Scientist: The target is a plasmid stabilization protein from unclassified Bacteroidota, possibly just one domain: MELIVNGQFYRDISNYTNHHLLGEINKAMSVVENSQNINQIQYLKKLAQYKIHYRIQVANDYRIGIIIRGNTVWFARFGHRNIFYKKLFP

The starting binder is a nanobody, numbered sequentially along its chain: QVQLQESGGGLVQAGGSLRLSCTTSGLIQFGASMSWFRQAPGEEREFVGAIRWFSGRTDYADSVKGRFTISRDNAKNTFYLQMNSLKTEDTAVYYCAASKITSARSVEEIDYWGQGTQVTVSS

Predicted complex (target, then binder):
């Protein structure tokens, strides 16, 4: 699948310096790029009430917000589960 | 911020080989692709090849396929352009580039540019 990485996604992760977390984010993004369709993406869940908005669970407590249209995946937001659904991603 | 620095340019005989390096800094590992472009005098910058950061898949302009190879060393934040069977037509300033798009092939799709390194191929 083709990836687009939004400027806000970069800003969301830019404050993190933990190598393990950054490594887990990179692994999740690699899985998406290597996937042929959404069914091959692990830890993926569609957001209720939304048609094209999903999240990927990373390192248990973190979420990547993505938008999927056809074979293209937009990486939109990143954050901790405690604020992700309320403040970051629909 | 993302910074790109090319090295390895120089003078080489036709039929020879040269390896360019691009060292990256900042959060480049979250960019979607890394690429090489080149610009001959009086010409526009043209796509040479790219590597997708996450999958490692490569893509090349037809004029360089089979002669040029892109690779990377994630531990050193460096990617390379191995140029073999060089021709005088390969003479140009070579730029490393980064994009947030995995399929970036045009100048307009590039987010970050290096300063460039000169490659001169003599007959």
């Amino acid at each position: 699948m083709e990836l687009i990485v939004n400027g806000q996604f970069y800003r969301d992760i830019s404050n993190y310096t933990n190598h393990h977390l950054l490594g887990e984010i990179n692994k999740a993004m690699s899985v998406v790029e290597n996937s042929q369709n959404i069914n091959q993406i692990q830890y993926l869940k569609k957001l209720a009430q939304y048609k094209i908005h999903y999240r990927i669970q990373v390192a248990n407590d973190y979420r990547i917000g993505i938008i999927i249209r056809g074979n293209t995946v937009w990486f939109a937001r990143f954050g901790h589960r405690n604020i992700f659904y309320k403040k970051l991603f629909p | 911020q993302v910074q790109l620095q090319e090295s390895g340019g120089g003078l080489v005989q036709a039929g020879g080989s040269l390896r360019l390096s691009c060292t990256t800094s900042g959060l480049i590992q979250f960019g979607a692709s890394m690429s090489w472009f080149r610009q001959a005098p009086g010409e526009e910058r043209e796509f040479v090849g790219a590597i997708r950061w996450f999958s490692g898949r490569t893509d090349y302009a037809d004029s360089v396929k089979g002669r040029f190879t892109i690779s990377r060393d994630n531990a050193k934040n460096t990617f390379y352009l191995q140029m073999n069977s060089l021709k005088t037509e390969d003479t140009a300033v070579y730029y490393c580039a980064a994009s947030k798009i995995t399929s970036a092939r045009s100048v307009e799709e590039i987010d970050y540019w290096g300063q460039g390194t000169q490659v001169t191929v003599s007959s």

Which site are we considering?

Colleague: Target strand residues E2, L3, I4 and V5, and helical residues Y10, I13, S14, L22, I25, N26, M29, S30 and E33. All structures and outcomes here are computed, not measured. The starting nanobody is our template, the design to beat, and has no reliable pose, so its contacts are unknown.

Scientist: Take binder mutations F30→L/S55→A, in CDR1 and CDR2. Where does this candidate land relative to the template?

Colleague: Below it, in the predictions. It has no reliable pose either, so contacts offer no explanation.

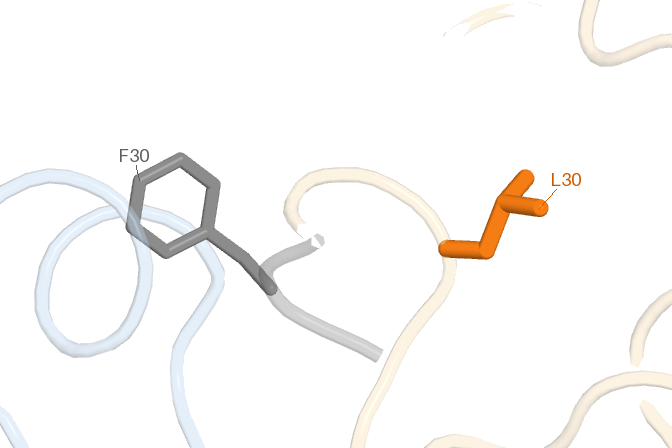
F30→L, with no target residue near enough to draw; close-ups show old side chains gray, new ones orange and target residues blue. Only one of the repeated predictions is pictured each time, with dashes for its possible hydrogen bonds; the discussion ignores those that don't recur across predictions.

Scientist: Does F54→M/S55→R, in CDR2, bind more tightly than the template?

Colleague: No, less tightly, as modelled. Its placement stays uncertain.

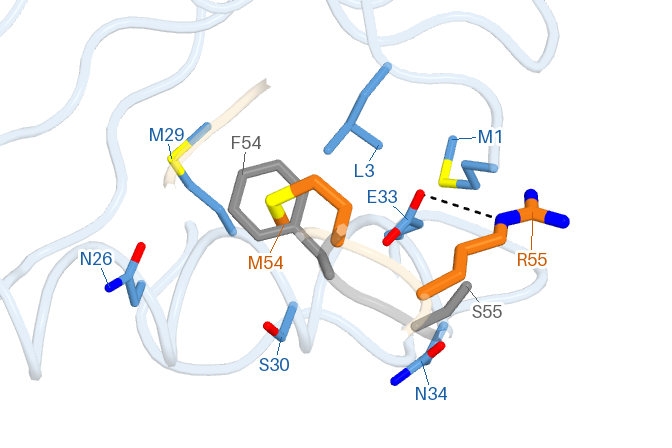
F54→M/S55→R near target M29, S30 and E33.

Scientist: Does S55→H alone help or hurt?

Colleague: It is predicted to hurt, with no dependable contacts to say why.

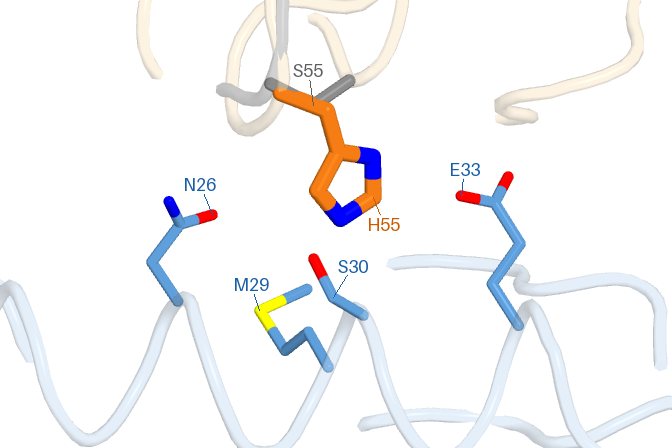
S55→H near target N26, M29, S30 and E33.

Scientist: Tell me whether F30→T affects binding.

Colleague: It seems to: predicted binding weakens. Threonine offers less hydrophobic surface, but without a pose that explanation is a guess.

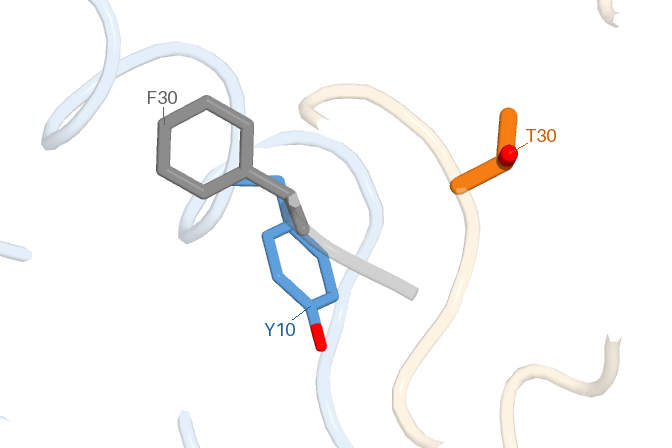
F30→T near target Y10.

Scientist: How would you classify the effect of T102→M, in CDR3?

Colleague: Computed binding is decreased, and the binder remains unplaced.

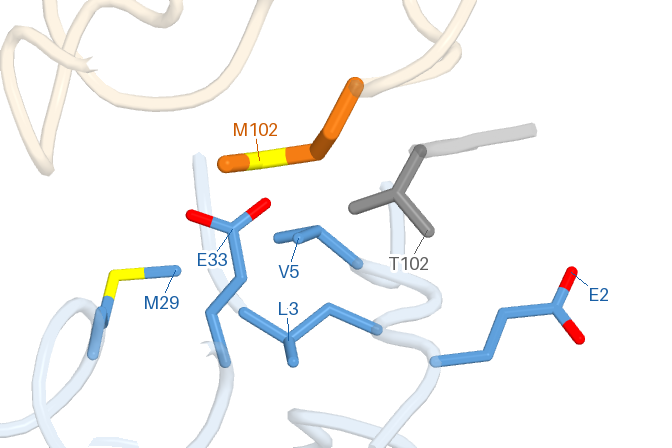
T102→M near target E2, L3 and E33.

Scientist: Does L27→F/R52→Y/T102→L, one mutation per CDR, favor binding?

Colleague: The predictions say it disfavors binding. These more hydrophobic residues yield no settled pose.

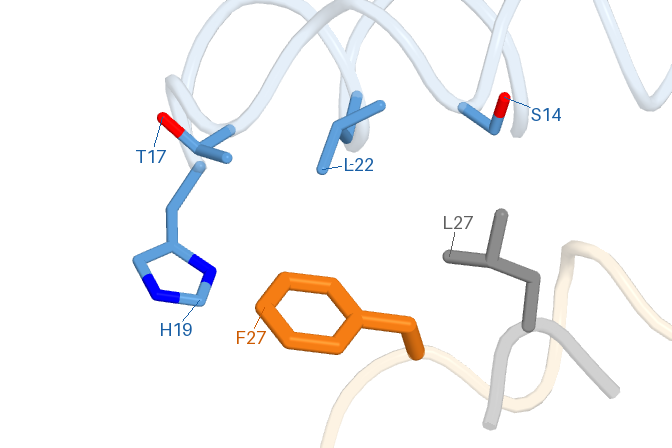
L27→F near target S14, T17, H19 and L22.

Scientist: Where does S55→T land?

Colleague: Below the template, as computed. It keeps a hydroxyl, and no trustworthy contacts explain the drop.

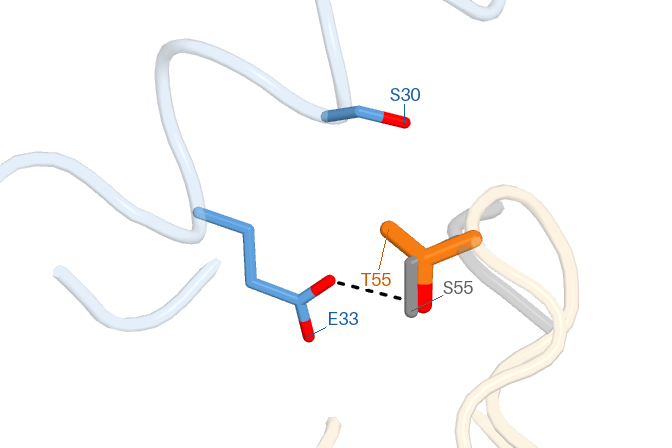
S55→T near target S30 and E33.

Scientist: Does K100→F, in CDR3, make binding tighter?

Colleague: Yes, far tighter by prediction, and a reliable pose appears. F100 packs against target V5 and Y10, and its backbone hydrogen-bonds to that of V5. The ring probably suits this hydrophobic patch better than charged lysine, anchoring CDR3 along the strand. This becomes the template.

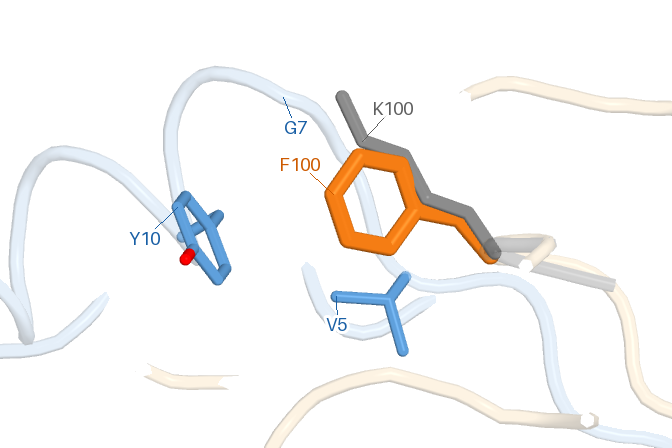
K100→F near target V5, G7 and Y10.

Scientist: Binder Q29, in CDR1, only grazes target N26. Does Q29→S help or hurt?

Colleague: It hurts badly in the model, and the pose becomes unreliable. So faint a contact doesn't explain that.

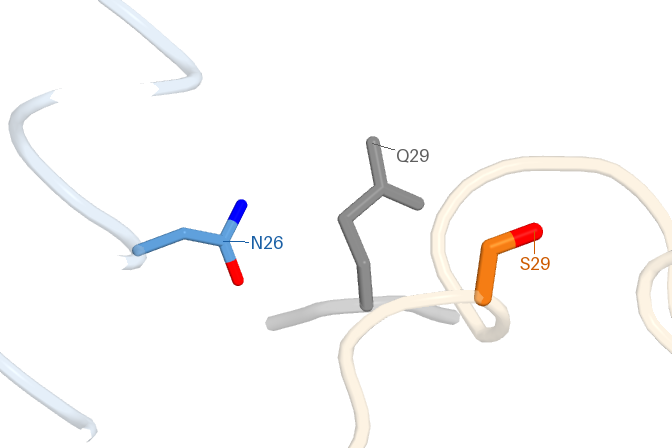
Q29→S near target N26.

Scientist: Binder S55 now rests against target E33, hydrogen-bonding through both backbone and side chain. Does S55→R affect binding?

Colleague: It seems to: predicted binding weakens sharply, leaving no dependable pose. Despite its complementary charge, arginine may be unable to reproduce serine's close fit.

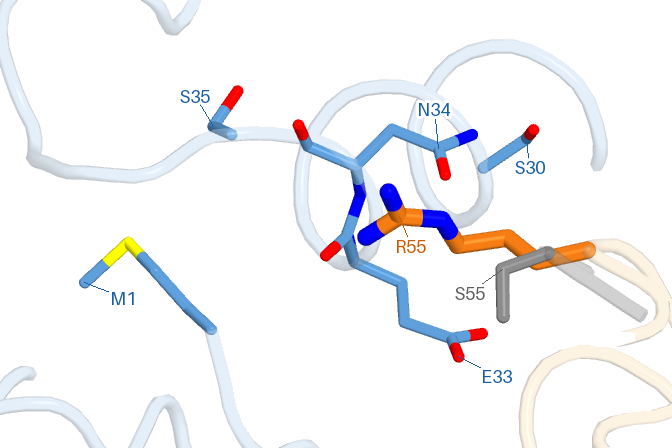
S55→R near target S30, E33 and N34.

Scientist: Binder F30 contacts target Y10, I13, L22, I25 and N26. Binder F54 contacts target L3, N26, M29 and S30, plus E33, where it also makes a backbone hydrogen bond. Classify the effect of F30→M/F54→L.

Colleague: Predicted binding is greatly decreased, and the pose is lost. Removing both rings plausibly costs packing against the helices, though their shares can't be separated.

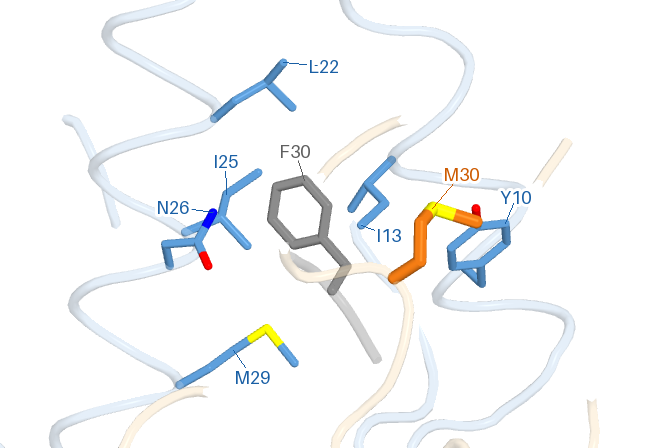
F30→M near target Y10, I13, L22 and I25.

Scientist: Binder A32 brushes target L3 and V5, and binder I101 brushes target L3 and I4. Comment on A32→L/I101→R.

Colleague: It favors binding, as modelled, and becomes the template. L32 packs against target L3, I4 and V5, R101 against I4, and binder F30 gains target M29. Meanwhile binder R52 stops packing against target E33, and binder F54 loses target L3 and its hydrogen bond to E33. Fuller coverage of the hydrophobic strand probably outweighs those losses, but neither mutation can be credited alone.

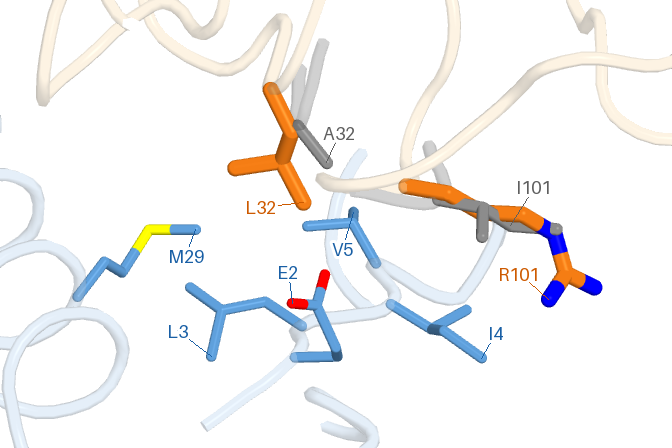
A32→L/I101→R near target L3, I4 and V5.

Scientist: Binder Q29 now skims target L22 and N26, while binder F54 lies against target N26, M29 and S30. Where does Q29→G/F54→L land?

Colleague: Below the template, by prediction. G29 grazes target Y10, L54 keeps only target M29, and binder F30 loses target I25 and M29. Thinner packing on the helix may be responsible.

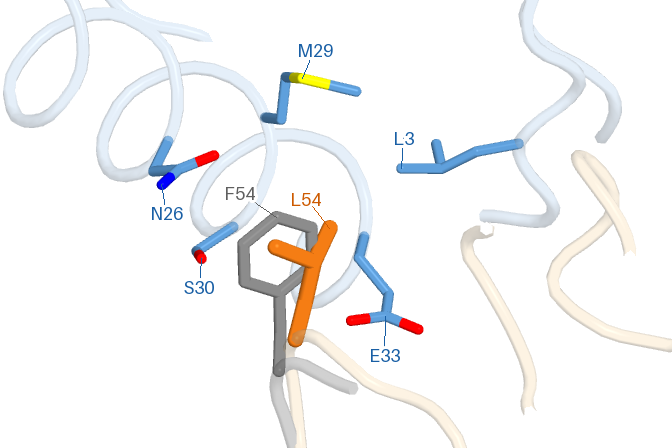
F54→L near target N26, M29 and S30.

Scientist: Binder R101 lies against target I4. Does R101→E bind more tightly?

Colleague: No, far less tightly in the model, with no reliable pose. Isoleucine and arginine both allow a pose here, so positive charge seems unnecessary. Glutamate may cover I4 poorly, or be repelled by target E2.

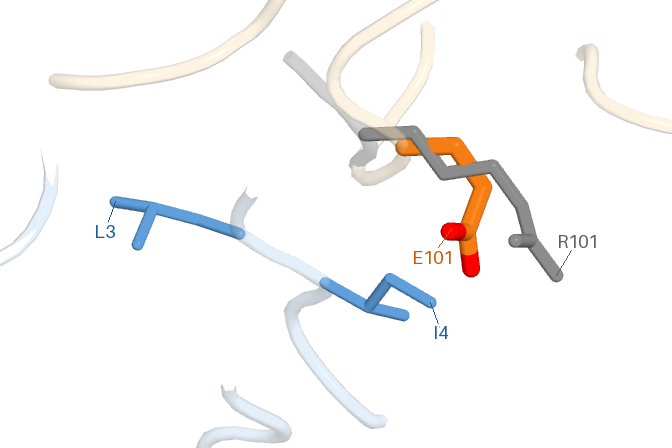
R101→E near target L3 and I4.

Scientist: Binder R57, in CDR2, grazes target E33. Binder T102 hydrogen-bonds to target E2 and the L3 backbone, including a backbone-to-backbone bond, and packs against L3 and E33. Does R57→L/T102→K help or hurt?

Colleague: It is predicted to hurt greatly, and placement becomes uncertain. Lysine lacks threonine's compact shape and hydroxyl, which may disrupt strand pairing, but losing R57's charge could also contribute.

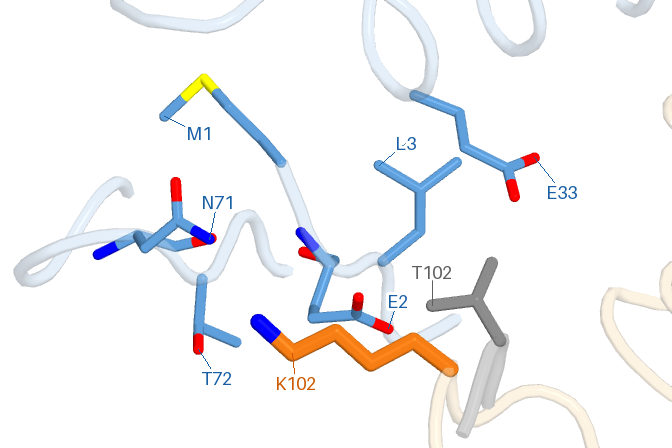
T102→K near target E2, L3 and E33.

Scientist: Binder Q29 still skims target L22 and N26, G31 has no persistent contact, and F54 meets target N26, M29 and S30. Does Q29→G/G31→L/F54→L affect binding?

Colleague: It seems to: predicted binding improves, making this the template. G29 grazes target N26, L54 packs against target M29, and L31 has no lasting contact. Only G31→L separates this from the weaker Q29→G/F54→L candidate, so it makes the difference in this background. Perhaps it steadies CDR1, since binder F30 now keeps target I25 and M29.

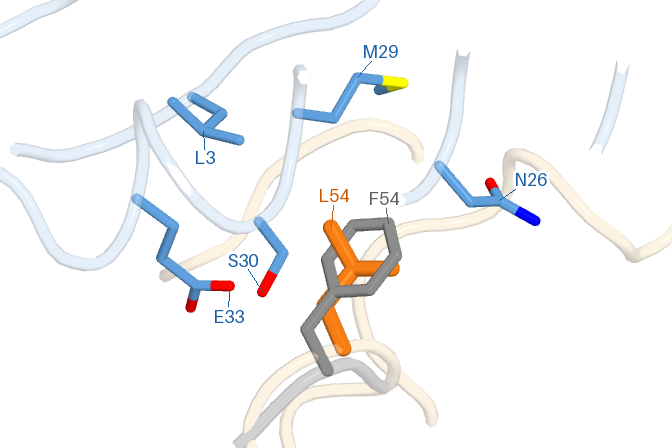
F54→L near target N26, M29 and S30.

Scientist: Binder F30 contacts target I13, L22, I25, N26 and M29. Binder R52 forms salt bridges with target E2 and E33, and binder F100 holds target V5 and Y10. Classify the effect of F30→W/R52→M/F100→K.

Colleague: Computed binding is greatly decreased, with no settled pose. Methionine cannot form salt bridges, tryptophan may crowd the helices, and lysine undoes the earlier gain at position 100. Any of these could contribute.

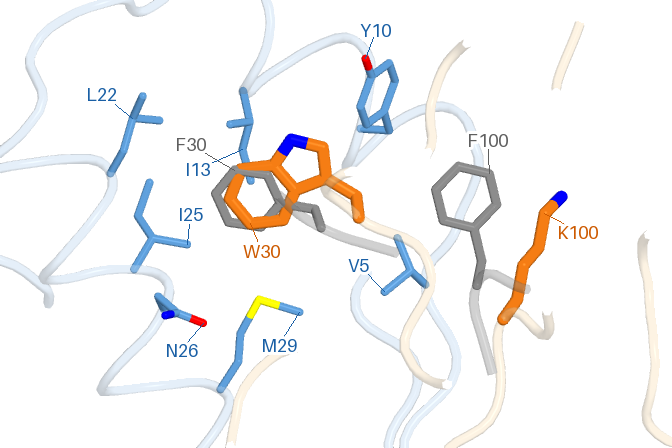
F30→W/F100→K near target V5, Y10, I13, L22 and I25.

Scientist: Binder L32 covers target L3, I4 and V5, while binder S55 now just brushes target E33. Does L32→F/S55→H favor binding?

Colleague: It strongly disfavors predicted binding, and no reliable pose remains. Phenylalanine may be too bulky against the strand, but S55→H also fares worse alone in the starting binder, so the cause is unresolved.

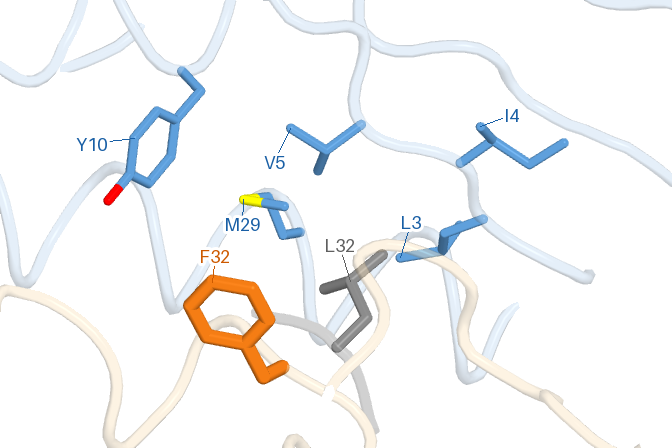
L32→F near target L3, I4, V5 and Y10.

Scientist: Which design is best overall?

Colleague: The one carrying Q29→G/G31→L/A32→L/F54→L/K100→F/I101→R, with a confidently modelled interface and far better predicted binding than the start: QVQLQESGGGLVQAGGSLRLSCTTSGLIGFLLSMSWFRQAPGEEREFVGAIRWLSGRTDYADSVKGRFTISRDNAKNTFYLQMNSLKTEDTAVYYCAASFRTSARSVEEIDYWGQGTQVTVSS

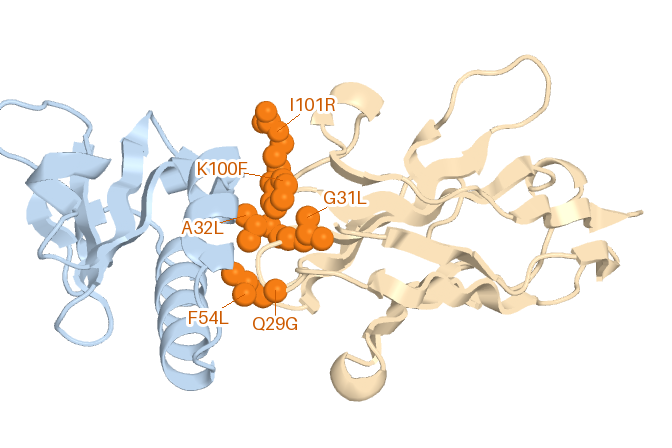
The final complex, with target pale blue, binder pale orange and mutated side chains as orange spheres.

Scientist: What does this target want from a binder?

Colleague: The predictions favor hydrophobic coverage of its strand, backed by backbone hydrogen bonds. That means an aromatic at binder position 100 against target V5 and Y10, leucine at 32 across L3 to V5, a long side chain at 101 over I4, and threonine at 102 bonding to E2 and L3.

On the helices, they favor binder F30 among target I13, L22, I25, N26 and M29. Binder L27 meets target Y10 and S14, and binder L54 meets target M29. Binder R52 supplies positive charge for target E2 and E33, and binder R57 for E33. Binder G29 and L54 come out ahead only when L31 accompanies them.

They argue against lysine at binder position 100, glutamate at 101 and serine at 29. Every candidate replacing binder F30, S55 or T102 also fares worse, though many carry other mutations too.